Designing a minibinder against phosphoribosylglycinamide formyltransferase

The surface that this 65-residue minibinder covers is made of an exposed β-strand, a neighboring helix and the C-terminal tail of its target, a phosphoribosylglycinamide formyltransferase from the Bacteroidota/Chlorobiota group. Hydrophobic side chains lie here among several lysines. Every structure and every effect on binding described below is computed, not measured.

Target sequence: MKYNLALFASGSGSNVENIFNYYKGHKSISVSSVLTNNKNAYVLKRAKKLNIESFTFDSNNDESQVLSFLLSNNITHIILAGYLKLISPKLIEIYKDKILNIHPSLLPKFGGKGYYGSFVHESVINSNEKYSGITIHLVNKQYDKGKILFQKKIRVNNSDSVESLSNRIHNLEYKFYPHIIEKYILNKL

Starting binder: MSRRERAEARARFRRFARENPDLMEVLGGPPDAFRLEVLPEDDPNHDTFLLNFPDGDQVILRTRQ

A model of the two together, with the target as the first chain:
Amino acid sequence: MKYNLALFASGSGSNVENIFNYYKGHKSISVSSVLTNNKNAYVLKRAKKLNIESFTFDSNNDESQVLSFLLSNNITHIILAGYLKLISPKLIEIYKDKILNIHPSLLPKFGGKGYYGSFVHESVINSNEKYSGITIHLVNKQYDKGKILFQKKIRVNNSDSVESLSNRIHNLEYKFYPHIIEKYILNKL
Amino acid sequence: MSRRERAEARARFRRFARENPDLMEVLGGPPDAFRLEVLPEDDPNHDTFLLNFPDGDQVILRTRQ
């Protein structure tokens, strides 16, 4: 395949499964592998079910092994899909402009350390924010400062709970992330 | 912003939409279903398509440079 994706995840991996299903049968882009820093992550069960090669690593100690895995599998792009650790500066330089991330807020709001998963939605609701959304962006050395490729703003309903807002945001991620990945890789963005 | 600059921005978006019908469908329909907000050249988001929806939702798409 011309473009080979490595998907990084730390937990459930619902976006990993969604992205894999989107690219099934794609002419030029394939999901090659799933990488995780968490040997207990549910994404590993998804990878097994979907017959995706997986690689578990220690984010503090295994930088060389991660890089070797990516290069030996001819990975062209890294897609962060619920990955909770920082990408090393060395990986960012080697994969310059080839690393995408999705964040469940309207960056720069509710970005940075500590803002992941339900903590983002909890903060949005507790701050009485009128709007939330998703941001898809490139990863650079200033993590949340990478070029924004796509942002979708939605209203927070007065009746939203952390759970209902989380579900609404996940549906946006499933709907848009695979499309934006495709358009960026194919130089349509 | 000049009338010409607005027309050029709208033409770029219509061409993008014709080339990306799958993305237009996911966004909610044909390009006429969105209000393209044209930004002046000195706006830091000038290189985006800023799309406004009837329900108040908004989308930013970064264009190629």
């Amino acid at each position: 395949m011309k473009y080979n994706l490595a998907l990084f995840a730390s937990g459930s991996g619902s976006n990993v499964e969604n992205i894999f299903n989107y690219y099934k049968g794609h002419k030029s882009i394939s999901v090659s592998s799933v990488l995780t820093n968490n040997k207990n992550a549910y994404v590993l069960k998804r990878a097994k079910k979907l017959n995706i090669e997986s690689f578990t690593f220690d984010s503090n100690n295994d930088e060389s092994q991660v890089l070797s895995f990516l290069l030996s599998n001819n990975i062209t792009h890294i897609i962060l899909a619920g990955y909770l650790k920082l990408i090393s500066p060395k990986l960012i330089e080697i994969y310059k402009d080839k690393i995408l991330n999705i964040h469940p807020s309207l960056l720069p709001k509710f970005g940075g350390k500590g803002y992941y998963g339900s903590f983002v939605h909890e903060s949005v609701i507790n701050s009485n924010e009128k709007y939330s959304g998703i941001t898809i962006h490139l990863v650079n050395k200033q993590y949340d400062k990478g070029k924004i490729l796509f942002q979708k703003k939605i209203r927070v309903n007065n009746s939203d709970s952390v759970e209902s807002l989380s579900n609404r945001i996940h549906n946006l991620e499933y709907k848009f992330y695979p499309h934006i990945i495709e358009k960026y890789i194919l130089n349509k963005l | 912003m000049s009338r010409r600059e607005r027309a050029e921005a709208r033409a770029r978006f219509r061409r993008f939409a014709r080339e990306n019908p799958d993305l237009m469908e996911v966004l909610g329909g044909p390009p006429d279903a969105f209000r393209l907000e044209v930004l002046p050249e000195d706006d830091p988001n000038h290189d985006t398509f800023l799309l406004n929806f009837p329900d108040g939702d908004q989308v930013i798409l970064r264009t190629r440079q």

Residues numbered up to 65 here belong to the binder, and those from 147 onward to the target. The binder's third strand pairs with the target strand, through backbone hydrogen bonds from Gln58, Ile60 and Arg62 to Lys153, Gln151 and Leu149. Its second helix lies against the target helix, while Phe16 and Arg64 meet the tail. Each mutant is made from the running best and compared with it, and its swaps are carried forward only if it ranks better.

The first mutant combines Gln58Arg and Thr63Leu in the third strand, and it ranks far better than the start, becoming the running best. Arg58 keeps the backbone bond to Lys153 but brings a positive charge close to that lysine. Leu63, like the threonine, only grazes the tail. Nearby, Arg64 gains a backbone hydrogen bond with Lys188, while Arg62 loses its bond to the Ile148 backbone. A better-seated strand end may contribute, but this mutant cannot separate the swaps.

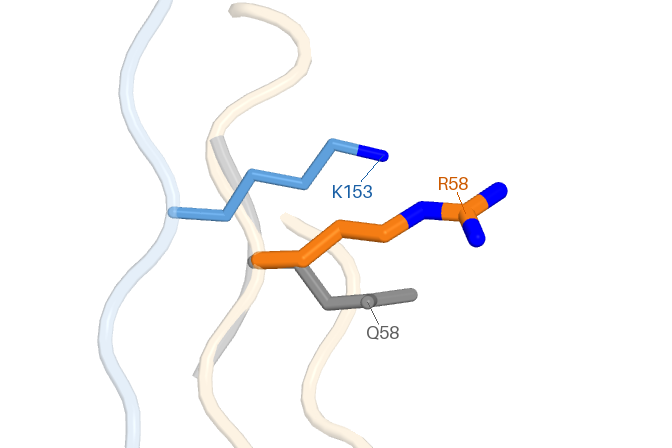
Gln58Arg beside target Lys153, with the old side chain in gray, the new one in orange and the target in blue. Here and below, any dashes link polar atoms that lie close in one sampled model; the discussion ignores those that don't recur across predictions.

Arg15Glu, Val26Ala, His46Tyr and Leu61Ile together give a far poorer predicted binder. Position 15 has no lasting contact either way. The smaller Ala26 loses His179, and Arg64 loses its backbone bond with Lys188. On the other hand, Tyr46 reaches Lys147 and Ile61 settles against Phe150 and Leu189. New contacts evidently do not guarantee improvement, and no one swap can be blamed.

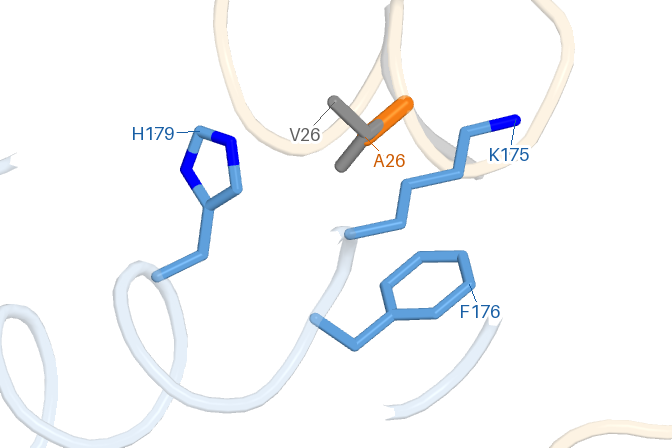
Val26Ala with target Lys175, Phe176 and His179.

With Met1Leu, Val26Leu, Asp42Pro and Leu63Thr, predicted affinity is essentially unchanged. Leu26 touches the same helix residues as valine, though its backbone bond to Lys175 is gone. Pro42 gives up a loop salt bridge with Lys147, and residue 1 stays off the interface. Unless the swaps offset one another, neither lost interaction matters much.

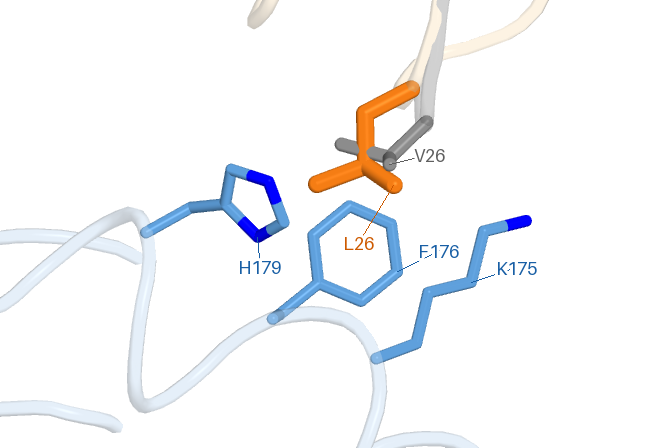
Val26Leu with target Lys175, Phe176 and His179.

The combination of Asn20Asp, Val26Ala, Arg58Gln and Ile60Thr also ranks level with the running best. Asp20 turns a hydrogen bond with Lys183 into a salt bridge, but Asp22 loses its own bridge to that lysine, and Phe16 slips off Leu189. Gln58 adds a hydrogen bond to Lys153, and Thr60 preserves the backbone pairing with Gln151. Gains and losses may simply cancel.

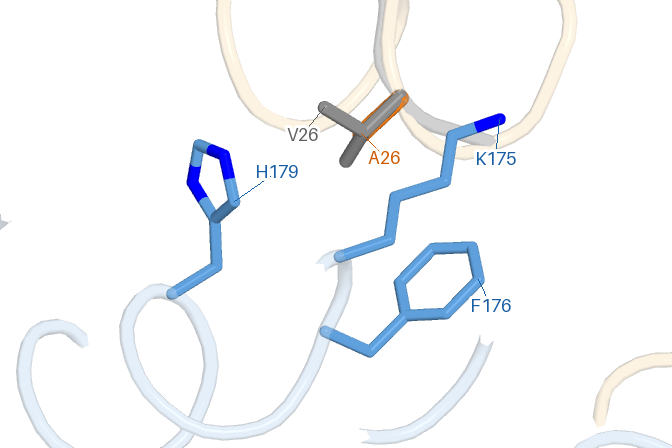
Val26Ala beside Lys175, Phe176 and His179 of the target.

Asn20Glu alone, in the loop between the binder's helices, is predicted to be harmless but no help. Asparagine hydrogen-bonds to Lys183, whereas the longer, charged glutamate forms salt bridges with both Lys183 and Lys188. Exposed ion pairs must repay the cost of shedding water and ordering flexible side chains, and in this setting they may only break even.

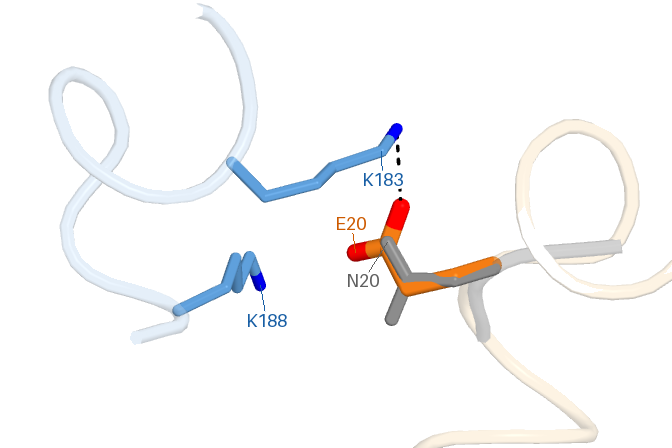
Asn20Glu with target Lys183 and Lys188.

Leu23Ile, in the second helix, leaves the ranking about where it was. Either isomer rests against Lys183, whose long hydrocarbon stem can partner an aliphatic side chain. The change in branching seems tolerated, even though Phe16 loses its contact with Leu189.

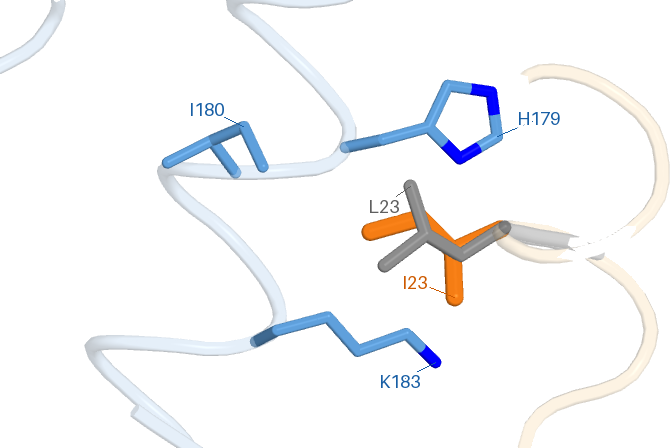
Leu23Ile with target His179, Ile180 and Lys183.

Asp57Phe is computed to be strongly unfavorable. At the start of the third strand, aspartate forms a salt bridge with Lys152 and touches Ile154. Phenylalanine lies against Lys153 and Ile154 but cannot pair with a charge, and at the strand's other end Arg64 loses its backbone bond with Lys188. Added hydrophobic surface appears to be a poor substitute for the carboxylate.

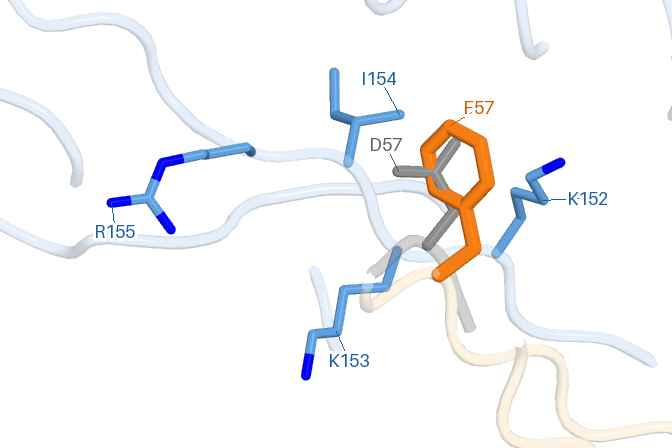
Asp57Phe with target Lys152, Lys153, Ile154 and Arg155.

Phe16Ile, in the first helix, decreases predicted affinity sharply. The aromatic ring reaches Leu189, while the shorter isoleucine merely brushes Lys188. Leu27 also leaves Phe176, and the backbone bond between Arg64 and Lys188 disappears. Since earlier mutants lose the Phe16 contact with Leu189 without penalty, the ring probably has a wider role in holding the helices and strand in place.

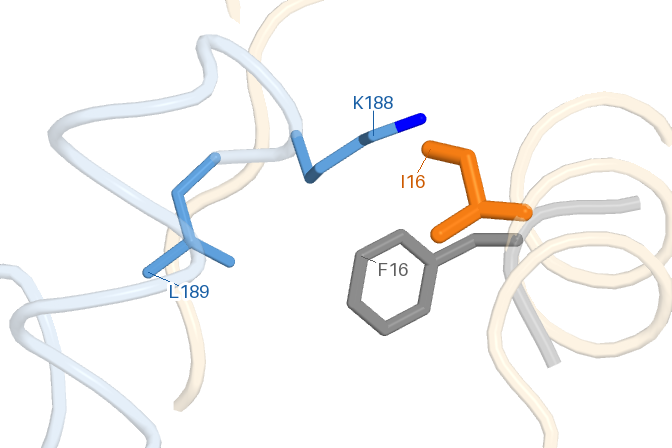
Phe16Ile with target Lys188 and Leu189.

A mutant carrying Asp22Met, Asp42Leu, Arg58Ala and Leu63Met ranks neither better nor worse. It loses the salt bridges from Asp22 to Lys183 and from Asp42 to Lys147, but it also removes like charges near Glu182 and Lys153, which may compensate. Met63 remains peripheral. Ala58 still pairs with Lys153, a reminder that a backbone hydrogen bond needs no long side chain.

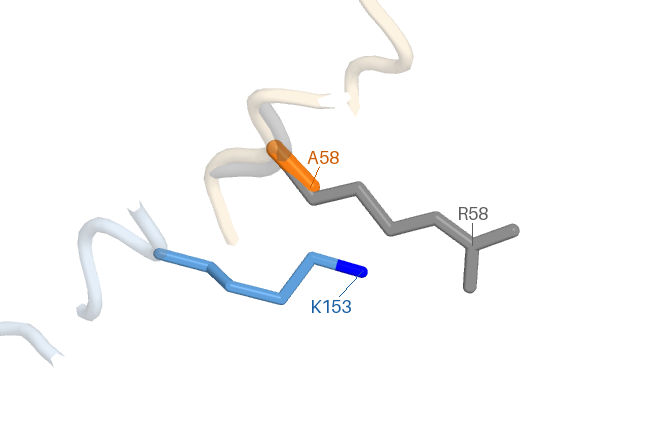
Arg58Ala beside target Lys153.

Arg64Trp is predicted to be very harmful. At the end of the third strand, arginine lies along Asn187 and Leu189 while its backbone bonds with Lys188. Tryptophan retains only the Leu189 contact. The rigid, bulky indole probably cannot follow the target's tail as the flexible arginine does.

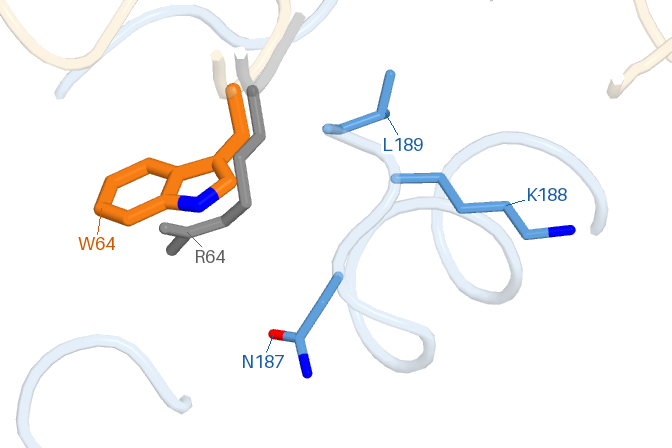
Arg64Trp with target Asn187, Lys188 and Leu189.

Arg58Gln on its own increases predicted affinity, and this mutant becomes the running best. Glutamine keeps the backbone pairing and replaces a like-charge encounter with Lys153 by a hydrogen bond, a likely reason for the gain. Asp57 also draws against Lys152. The design now differs from the start only by Thr63Leu, so that swap accounts for the first mutant's advance, although its glancing contacts do not explain why.

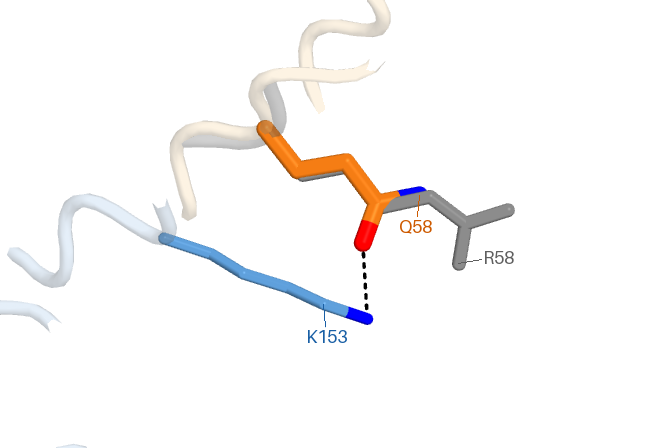
Arg58Gln beside target Lys153.

Asn20Glu, Val26Ala, Pro30Gly and Leu63Thr together make a better predicted binder, and all are carried forward. Glu20 again bridges Lys183 and Lys188. Ala26 covers less of the target helix than valine but keeps Phe176 and the backbone bond to Lys175. Gly30 sits in a loop with no lasting target contact, and Thr63 stays at the margin. Glycine might let the loop relax, but the swaps are not separated here. Leu63 is evidently dispensable in this company.

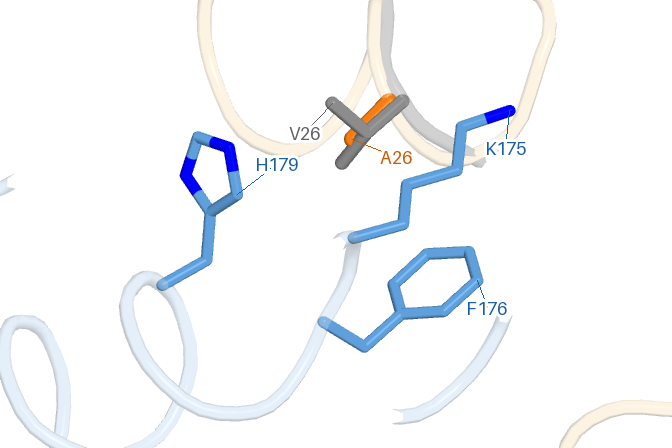
Val26Ala facing target Lys175, Phe176 and His179.

The mutant with Asp57Val, Gln58Trp, Val59Glu and Arg64Val ranks far worse. It cannot be placed reliably on the target, so its contacts are unknown. The swaps remove the charge that pairs with Lys152, the amide beside Lys153 and the arginine along the tail, and they put a carboxylate where valine meets Phe150. Any of these could undermine the strand pairing.

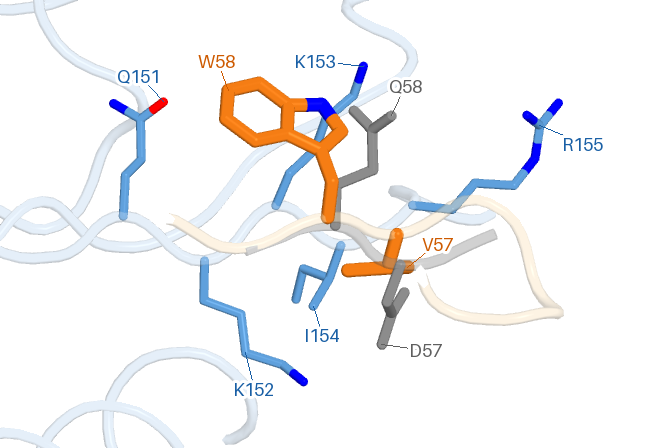
Gln58Trp and Asp57Val, overlaid on the earlier design's pose, with target residues Gln151 to Arg155.

Combining Asp22Gln, Asp57Gln, Ile60Asn and Arg64Gln is computed to be highly unfavorable. The backbone bonds at positions 60 and 64 survive, but Gln57 offers Lys152 only a hydrogen bond, Gln22 loses the bridge to Lys183, and Gln64 no longer contacts Asn187 or Leu189. Glu20 also parts from Lys188. The result agrees with the single swaps at 57 and 64, and suggests that backbone pairing needs support from side chains.

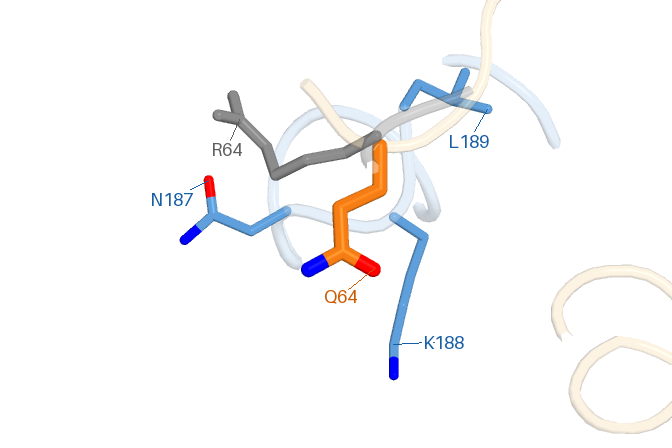
Arg64Gln with target Asn187, Lys188 and Leu189.

The reversion Glu20Asn causes a large decrease in predicted affinity. Asparagine hydrogen-bonds to Lys183, but the salt bridges to Lys183 and Lys188 are gone. Elsewhere, Phe16 leaves Lys188, Leu27 leaves Phe150, and Gln58 loses its extra bond to Lys153. Glutamate therefore matters greatly here, although it makes the same bridges to no advantage in the earlier design. Its value seems to depend on the rest of the binder.

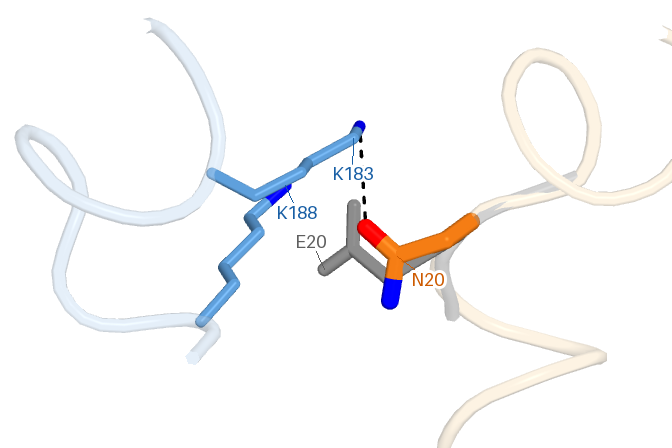
Glu20Asn with target Lys183 and Lys188.

Glu20Tyr, His46Ile, Ile60Thr and Arg62Asp yield a much poorer predicted binder. Asp62 turns a like-charge approach to Lys147 into a salt bridge, but gives up arginine's packing against Lys147 and Leu149. Thr60 keeps its backbone bond, and Ile46 hardly reaches the target. Tyr20 touches Lys183 and Lys188 without balancing their charge. Given the preceding mutant, losing glutamate is a plausible cause, though the other swaps may contribute.

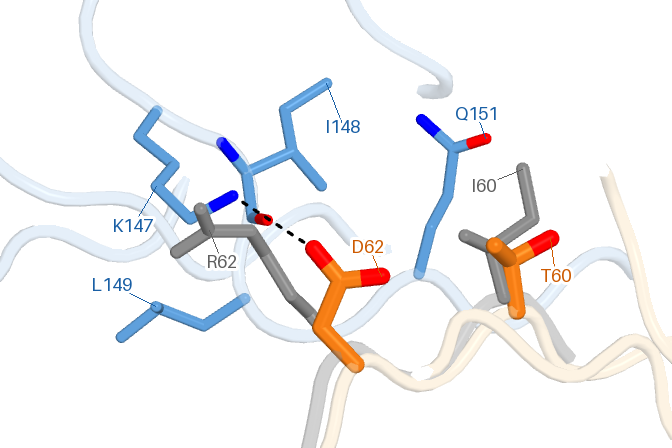
Arg62Asp and Ile60Thr with target Lys147, Ile148, Leu149 and Gln151.

Ala26Arg with Val59Lys is predicted to be severely harmful. No dependable model of the complex emerges, so only the old contacts can guide interpretation. Ala26 lies against Phe176, and Val59 against Phe150 and Lys152. Long, positive side chains would probably crowd these hydrophobic sites and be repelled by the neighboring lysines.

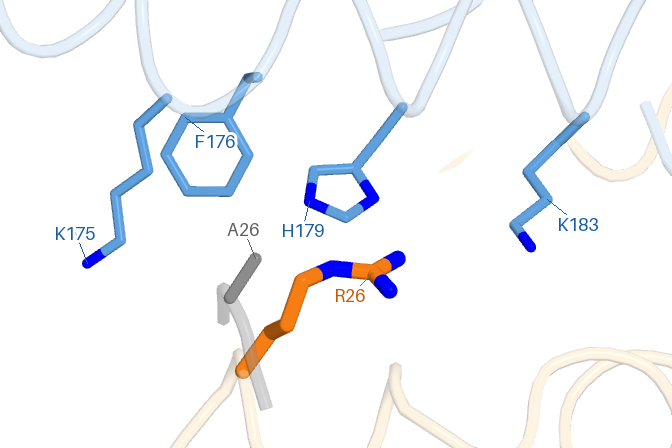
Ala26Arg, overlaid on the earlier design's pose, with target Lys175, Phe176, His179 and Lys183.

The best design overall comes from the mutant combining Asn20Glu, Val26Ala, Pro30Gly and Leu63Thr. With positions 58 and 63 back at their original residues, it differs from the start only by Asn20Glu, Val26Ala and Pro30Gly. It ranks far better than the start, and its interface is modelled with confidence.

Final binder: MSRRERAEARARFRRFAREEPDLMEALGGGPDAFRLEVLPEDDPNHDTFLLNFPDGDQVILRTRQ

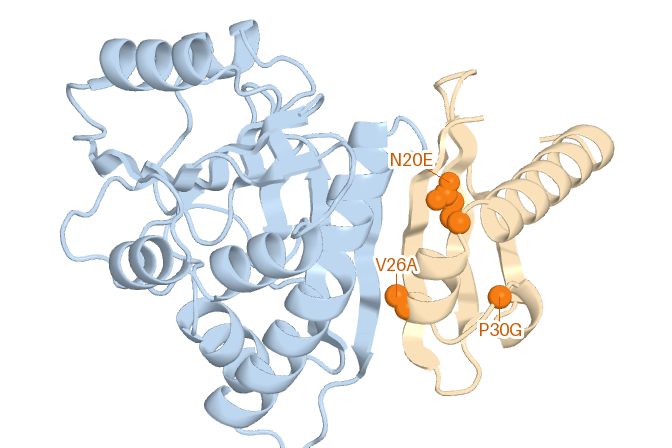
The final complex, with the target in pale blue, the binder in pale orange and the side chains that differ from the start as orange spheres.

Against this target, the predictions favor a strand that pairs through the backbone at binder positions 58, 60 and 62, supported by side chains that suit the surrounding lysines. They favor aspartate at 57 for Lys152, neutral glutamine over arginine at 58 beside Lys153 and, in the final setting, glutamate at 20 for Lys183 and Lys188. At the target's tail, they prefer an aromatic ring at 16 and a long, flexible arginine at 64. Aliphatic residues at 23, 26, 27 and 59 cover Phe150, Phe176 and the adjoining helix, with some latitude at 23 and 26. The changes to avoid are removing the negative charge at 20 or 57, shrinking Phe16, replacing Arg64 and, on the evidence of combined swaps only, putting a charge at 59 or a long positive side chain at 26.